Editing a minibinder against the PLAT domain of pancreatic lipase

The target is the PLAT domain of human pancreatic triacylglycerol lipase.

Target sequence: WRYKVSVTLSGKKVTGHILVSLFGNKGNSKQYEIFKGTLKPDSTHSNEFDSDVDVGDLQMVKFIWYNNVINPTLPRVGASKIIVETNVGKQFNFCSPETVREEVLLTLTPC

Starting binder sequence: SRIERLIARAARRILRRRIRRGEVRIKRVNYENEGGDDIVTVYLFLRRPDVLDSRDRREIAEALYDIFLRIKARLAQ

A model of the two together, with the target as the first chain:
């Protein structure tokens, strides 16, 4: 099953990578890396991937970020919006106002 | 900047054993203040990716945060 995921970032500017997992009525995906580089607030990053699992109709998504630097100011990063498009033309939108520290999962709900 | 140099010195002190072993080197420190938000980043060269895991990086970040606050307070005087 082919998915295109677009993530609009929030929070602080850091270097790192972001991953998303899909949660649907038929199953859940593993974490997929969407972007690695400079994570700028309000920027949008997209990636496409093939899932071994058909998740069905998406109910929520989870976002996480990592970096390989040291950030003494303990920044928080979030995803204000995540859009998931399937190869059959369905589009699912998810939102959250929250930000999280490195390695903390952020749950986004339908908007 | 002076904050960047002082943080780099502190980071070298915290990481001195790993630096002596050739496992880590401080590449640079960047300090920015965007809209009143301080952002400090310590860039590293690692001999291998597993020299410092995310837990190690978090612990070092917390130690450096206390030092950063003290440095910032002194330079504001």

Every structure here, and every verdict on whether an edit strengthens, weakens or maintains binding, comes from computation rather than measurement.

Q: In trial 1, what happens on changing the binder's isoleucine 14 to valine, isoleucine 19 to phenylalanine and lysine 27 to leucine?

A: The edits are predicted to be damaging, so the starting design remains the incumbent, the best design so far. Ile14 and Ile19 in the first helix and Lys27 in the first strand have no lasting contact with the target, yet the edited binder cannot be placed reliably. The contacts do not explain this, though the binder's own fold may be disturbed.

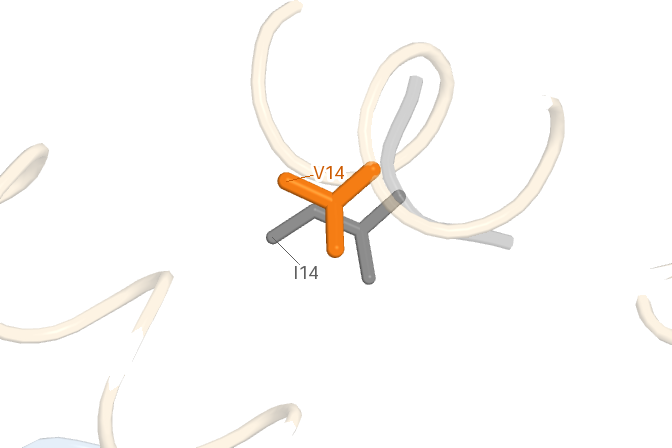
Isoleucine 14 to valine, with the old side chain gray and the new one orange; target residues, blue in other close-ups, are too distant to appear. Dashes in these pictures mark polar contacts in a single prediction; only those that persist from model to model count as bonds in the text.

Q: Trial 2 changes valine 24 to isoleucine, isoleucine 39 to leucine and arginine 57 to lysine. How does the binder fare?

A: The modelled interface improves, and this design becomes the incumbent. On the binder's second strand, Ile39 only grazes the target, whereas Leu39 rests against target Val14 and Pro75, nonpolar partners that suit it. In the second helix, Lys57 gives up arginine's packing but keeps the salt bridge to target Glu102 and the hydrogen bonds to the backbone of target Asn67 and Val69. Position 24, in the first strand, stays out of contact. Leucine's fit may help, but no edit is tested alone.

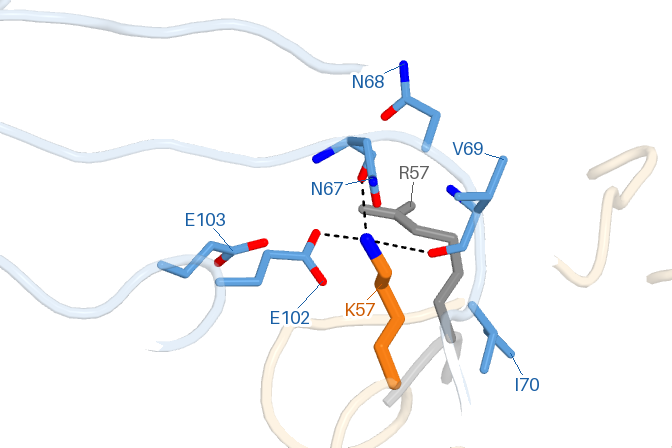
Arginine 57 to lysine, beside target Asn67, Val69, Ile70 and Glu102.

Q: What comes of valine 42 to leucine and phenylalanine 68 to asparagine in trial 3?

A: The pair is predicted to be advantageous and is carried forward. On the second strand, Leu42 keeps the backbone hydrogen bond and packing with target Ile70 but loses target Pro72. In the second helix, Asn68 only brushes target Thr73, where phenylalanine sits snugly. Binder Leu44 also leaves Ile70. Meanwhile, binder Glu34 gains a salt bridge to target Lys13, and the backbone of binder Asp38 bonds to target Lys12. These polar gains may outweigh the lost packing.

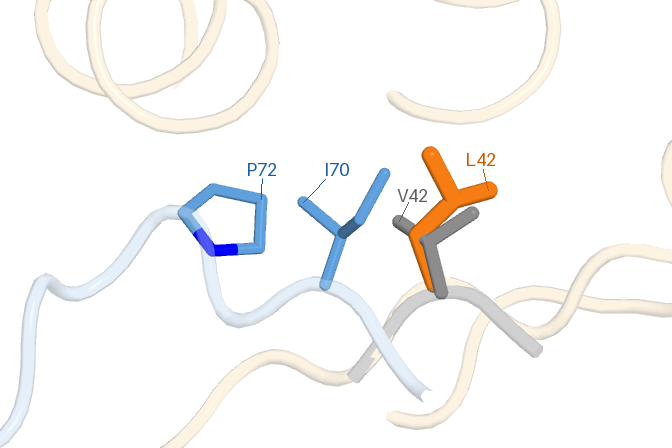
Valine 42 to leucine, with target Ile70 and Pro72.

Q: Trial 4 takes leucine 42 to valine, tyrosine 65 to histidine and asparagine 68 to phenylalanine. What is the result?

A: This combination is predicted to stabilize the complex and becomes the incumbent. Val42 and Phe68 recover their original contacts, and binder Leu44 returns to target Ile70, although Leu39 loses its packing and Lys57 its bond to target Val69. In the second helix, Tyr65 lies against target Thr73 and Leu74; His65 keeps Leu74 and adds a hydrogen bond to the backbone of target Pro72.

Because the other two edits undo trial 3, histidine is the only difference from the trial 2 design, and it earns the credit for the gain over that design. Its compact ring probably puts a hydrogen-bonding nitrogen within reach of the target backbone.

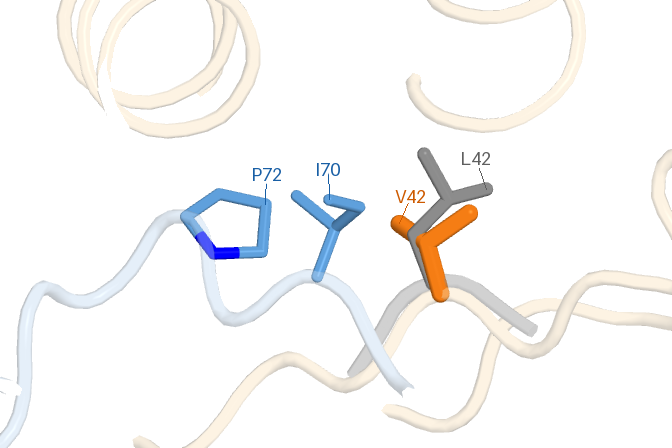
Leucine 42 to valine, with target Ile70 and Pro72.

Q: How does the binder respond in trial 5 to changing tyrosine 43 to phenylalanine, leucine 44 to isoleucine and aspartate 53 to threonine?

A: The edits are predicted to be tolerated, with no clear gain, so the incumbent stays. On the second strand, Phe43 still meets target Val69 and Ile44 still meets target Ile70, suggesting that nonpolar surface matters more here than the tyrosine hydroxyl. Loop position 53 has no persistent contact either way. Binder Lys57 trades packing on Ile70 for a bond to the Val69 backbone.

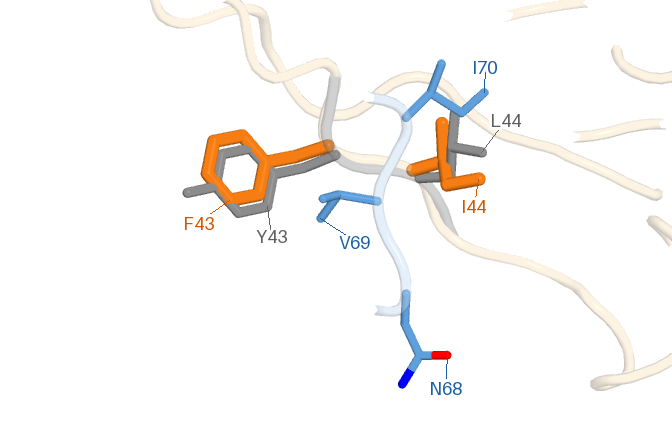
Leucine 44 to isoleucine and tyrosine 43 to phenylalanine, near target Asn68, Val69 and Ile70.

Q: What about trial 6, with isoleucine 3 to threonine, isoleucine 7 to methionine and aspartate 66 to glutamate?

A: Predicted binding is essentially unchanged, and the edits are not kept. The long, flexible Met7 reaches from the first helix to target Pro72, a new contact, while binder Leu44 slips off target Ile70, perhaps cancelling any benefit. Position 3 in the first helix and position 66 in the second remain off the interface.

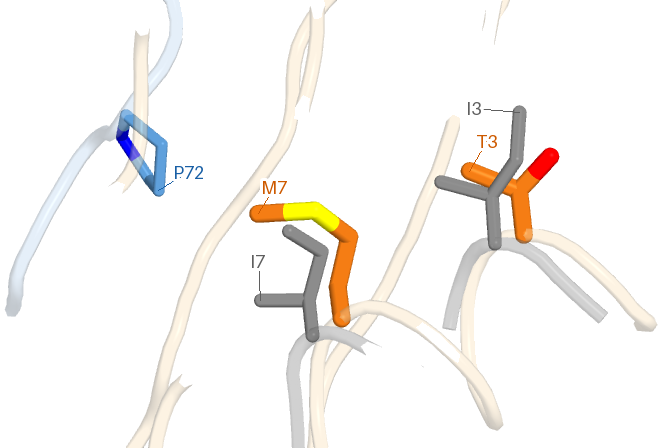
Isoleucine 7 to methionine and isoleucine 3 to threonine, with target Pro72.

Q: Trial 7 changes threonine 41 to tryptophan, tyrosine 43 to glutamate and histidine 65 to valine. What follows?

A: The set is predicted to be severely damaging and is discarded. In the incumbent, second-strand Thr41 and Tyr43 both lie against target Val69, Thr41 hydrogen-bonds to target Asn71, and His65 bonds to target Pro72. The variant has no dependable bound arrangement, so its contacts are unknown. Tryptophan may crowd the site, glutamate would put a charge beside nonpolar Val69, and valine's side chain cannot make histidine's bond. Any of these could contribute.

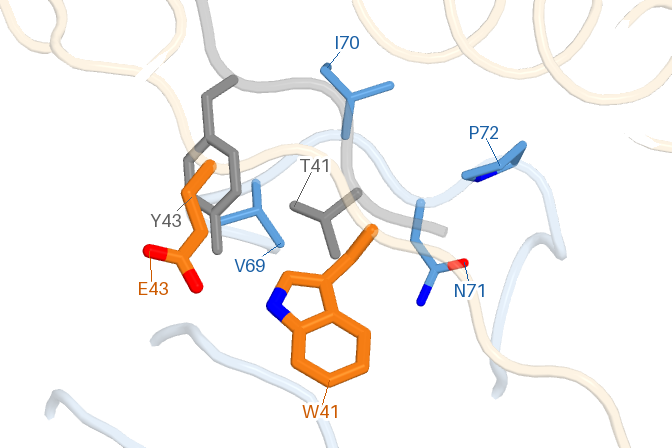
Threonine 41 to tryptophan and tyrosine 43 to glutamate, beside target Val69, Ile70, Asn71 and Pro72.

Q: Where do aspartate 38 to asparagine, valine 40 to glutamine and lysine 57 to glutamine lead in trial 8?

A: The modelled interface deteriorates sharply, and the incumbent stands. The binder shifts, bringing Asn38 against target Gly11, Lys12 and Lys13. Val40 has backbone hydrogen bonds to target Asn71 and Thr73 and packs against Pro72 and Thr73, but the Gln40 backbone bonds to Lys12 instead. Binder Val42 loses its backbone pairing with target Ile70, and neutral Gln57 cannot form the salt bridge to target Glu102. The new contacts apparently cannot replace the second strand's hold on the target loop from Val69 to Thr73.

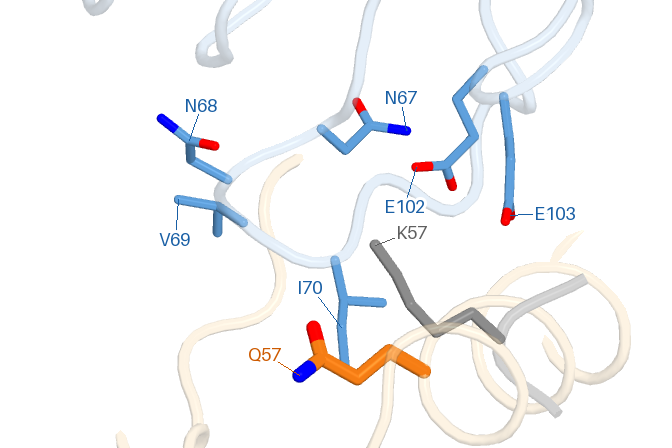
Lysine 57 to glutamine, near target Asn67, Ile70, Glu102 and Glu103.

Q: In trial 9, what is the effect of leucine 44 to isoleucine and alanine 63 to glutamate?

A: The modelled interface holds level, leaving the incumbent in place. Ile44 again takes over leucine's contact with target Ile70, so either shape seems to serve. Position 63, in the second helix, engages the target neither before nor after. Binder Leu39 regains target Val14 and Pro75, and Lys57 exchanges its Ile70 packing for a hydrogen bond to target Asn67, without evident net benefit.

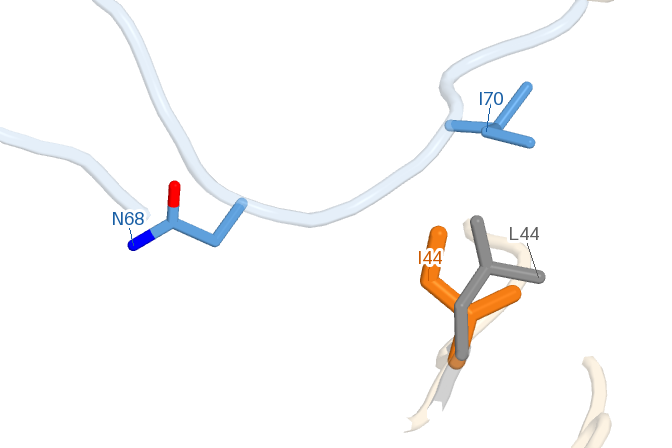
Leucine 44 to isoleucine, with target Asn68 and Ile70.

Q: Trial 10 changes lysine 57 to glutamine, alanine 61 to valine and histidine 65 to isoleucine. How does that turn out?

A: These second-helix edits are predicted to destabilize the complex greatly and are dropped. No trustworthy placement of the binder emerges. Glutamine lacks the charge that pairs with target Glu102, and isoleucine's side chain cannot bond to the target Pro72 backbone. Ala61 lightly touches target Ile70, Asn71, Pro72 and Leu74, so there may be little room for valine. The trial cannot separate these explanations.

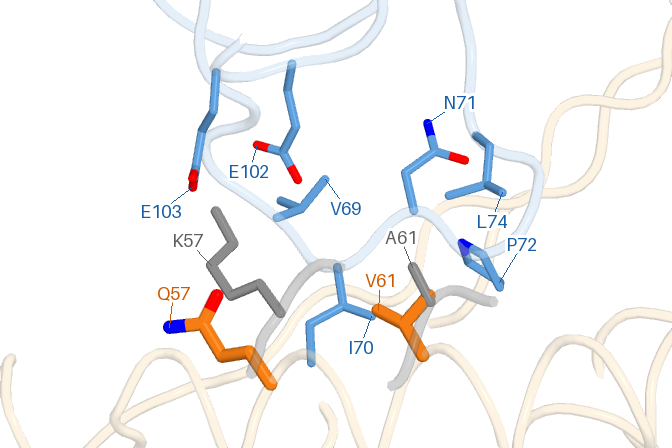
Lysine 57 to glutamine and alanine 61 to valine, near target Ile70, Asn71, Pro72, Leu74 and Glu102.

Q: What does trial 11 yield with aspartate 38 to glutamate, leucine 39 to glutamine and valine 42 to isoleucine?

A: Predicted binding falls steeply, so the incumbent is retained. Locally, little looks amiss: Glu38 skims target Thr73 as aspartate does, Gln39 gains packing and a hydrogen bond with target Lys13, and Ile42 keeps valine's contacts. Binder Arg58 even adds a salt bridge to target Glu103. However, binder Val40 loses its backbone bonds to target Asn71 and Thr73, and Thr41 its bond to Asn71. As in trial 8, gains near Lys13 seem a poor exchange for these bonds.

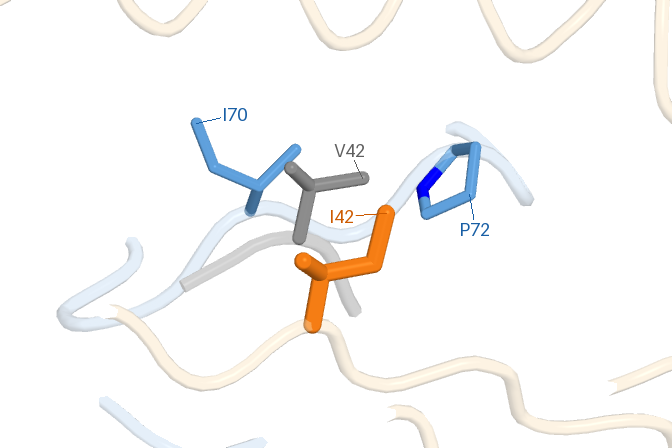
Valine 42 to isoleucine, with target Ile70 and Pro72.

Q: Trial 12 changes the binder's glutamate 23 to aspartate and arginine 70 to alanine. What happens?

A: The pair is predicted to be neutral and is not adopted. Neither position, one in a loop and one in the second helix, holds a target contact before or after, which fits the result. Elsewhere, binder Asp37 gains a backbone bond to target Lys12, Leu39 settles on target Val14 and Pro75, and Leu44 leaves target Ile70.

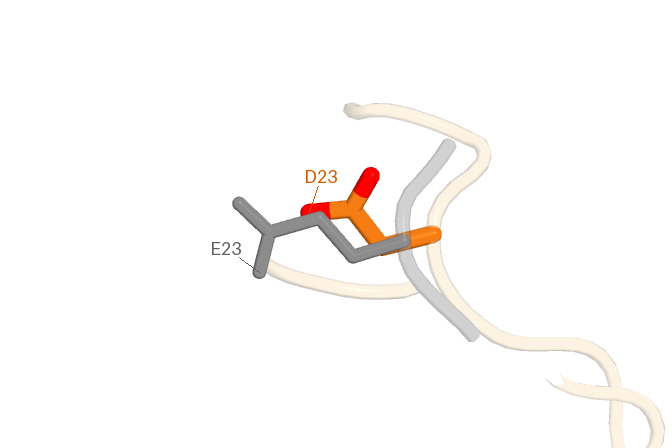
Glutamate 23 to aspartate, with no target residue near enough to show.

Q: How do aspartate 37 to glutamine, leucine 64 to phenylalanine and histidine 65 to phenylalanine fare in trial 13?

A: They are predicted to be highly damaging, and the incumbent carries on. The variant cannot be positioned with confidence, so only the old contacts offer clues. Glutamine removes the second-strand charge that pairs with target Lys12. Phe64 may be too bulky where leucine meets target Pro72, and Phe65 keeps a ring but lacks histidine's hydrogen-bonding nitrogens.

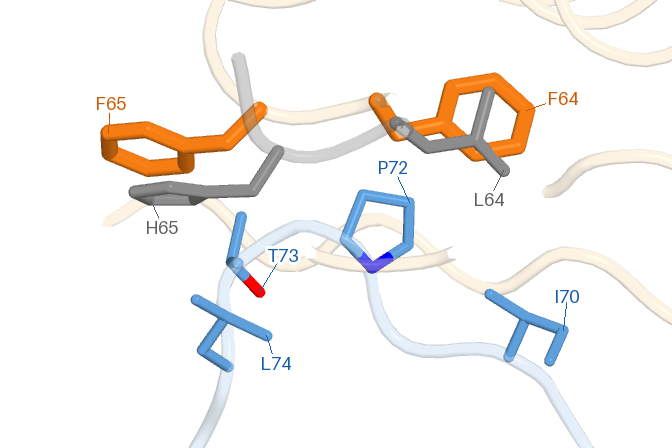
Histidine 65 to phenylalanine and leucine 64 to phenylalanine, beside target Ile70, Pro72, Thr73 and Leu74.

Q: Trial 14 takes valine 42 to isoleucine, aspartate 53 to serine and lysine 57 to arginine. What is the verdict?

A: The modelled interface deteriorates, and the edits are set aside. Ile42 preserves valine's contacts, and Ser53, like aspartate, has no lasting ones. Arg57 loses lysine's packing on target Ile70, but keeps the links to target Asn67 and Glu102 and adds a salt bridge to Glu103. Binder Arg58 and His65 also gain contacts, so the contacts offer no clear explanation.

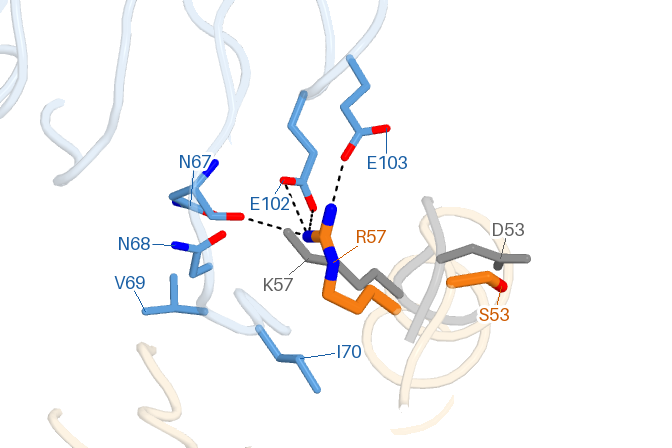
Lysine 57 to arginine and aspartate 53 to serine, near target Asn67, Ile70, Glu102 and Glu103.

The best design overall comes from trial 4 and is predicted to bind far better than the start. It carries valine 24 to isoleucine, isoleucine 39 to leucine, arginine 57 to lysine and tyrosine 65 to histidine.

Final binder sequence: SRIERLIARAARRILRRRIRRGEIRIKRVNYENEGGDDLVTVYLFLRRPDVLDSRDKREIAEALHDIFLRIKARLAQ

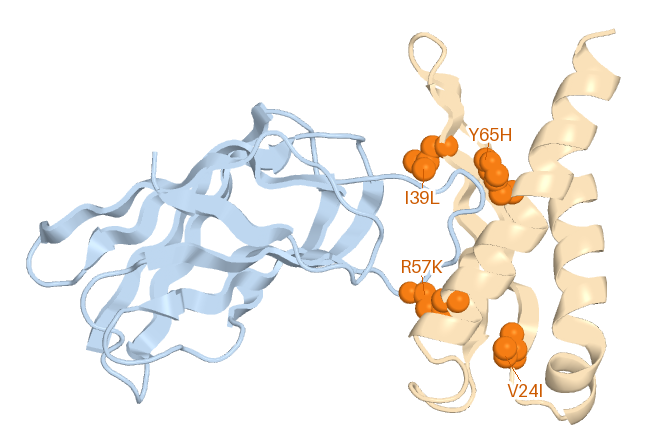
The whole final complex, with the target pale blue, the binder pale orange and side chains that differ from the start as orange spheres.

The predictions favor a binder that grips the target loop from Asn67 to Leu74 with both a strand and a helix. On the strand, binder Val40 and Val42 supply backbone hydrogen bonds and compact nonpolar packing, while the small, polar Thr41 bonds to target Asn71. Position 43 accepts tyrosine or phenylalanine, and 44 leucine or isoleucine. On the helix, hydrophobic Ile60, Leu64 and Phe68 cover target Ile70, Pro72 and Thr73, though Phe68 appears replaceable. Histidine at 65, which both packs and hydrogen-bonds, is the best-supported single choice.

Around that core, the favored design matches charges: binder Lys57 with target Glu102, and binder Glu34, Asp37 and Glu62 with target Lys13, Lys12 and Arg101, respectively. The predictions disfavor glutamine at 57, purely nonpolar side chains at 65, isoleucine at 42 and added bulk at 41, 61 or 64, although each was tried only alongside other edits. Above all, they argue against collecting peripheral contacts at the cost of the strand's hydrogen bonds to the target loop.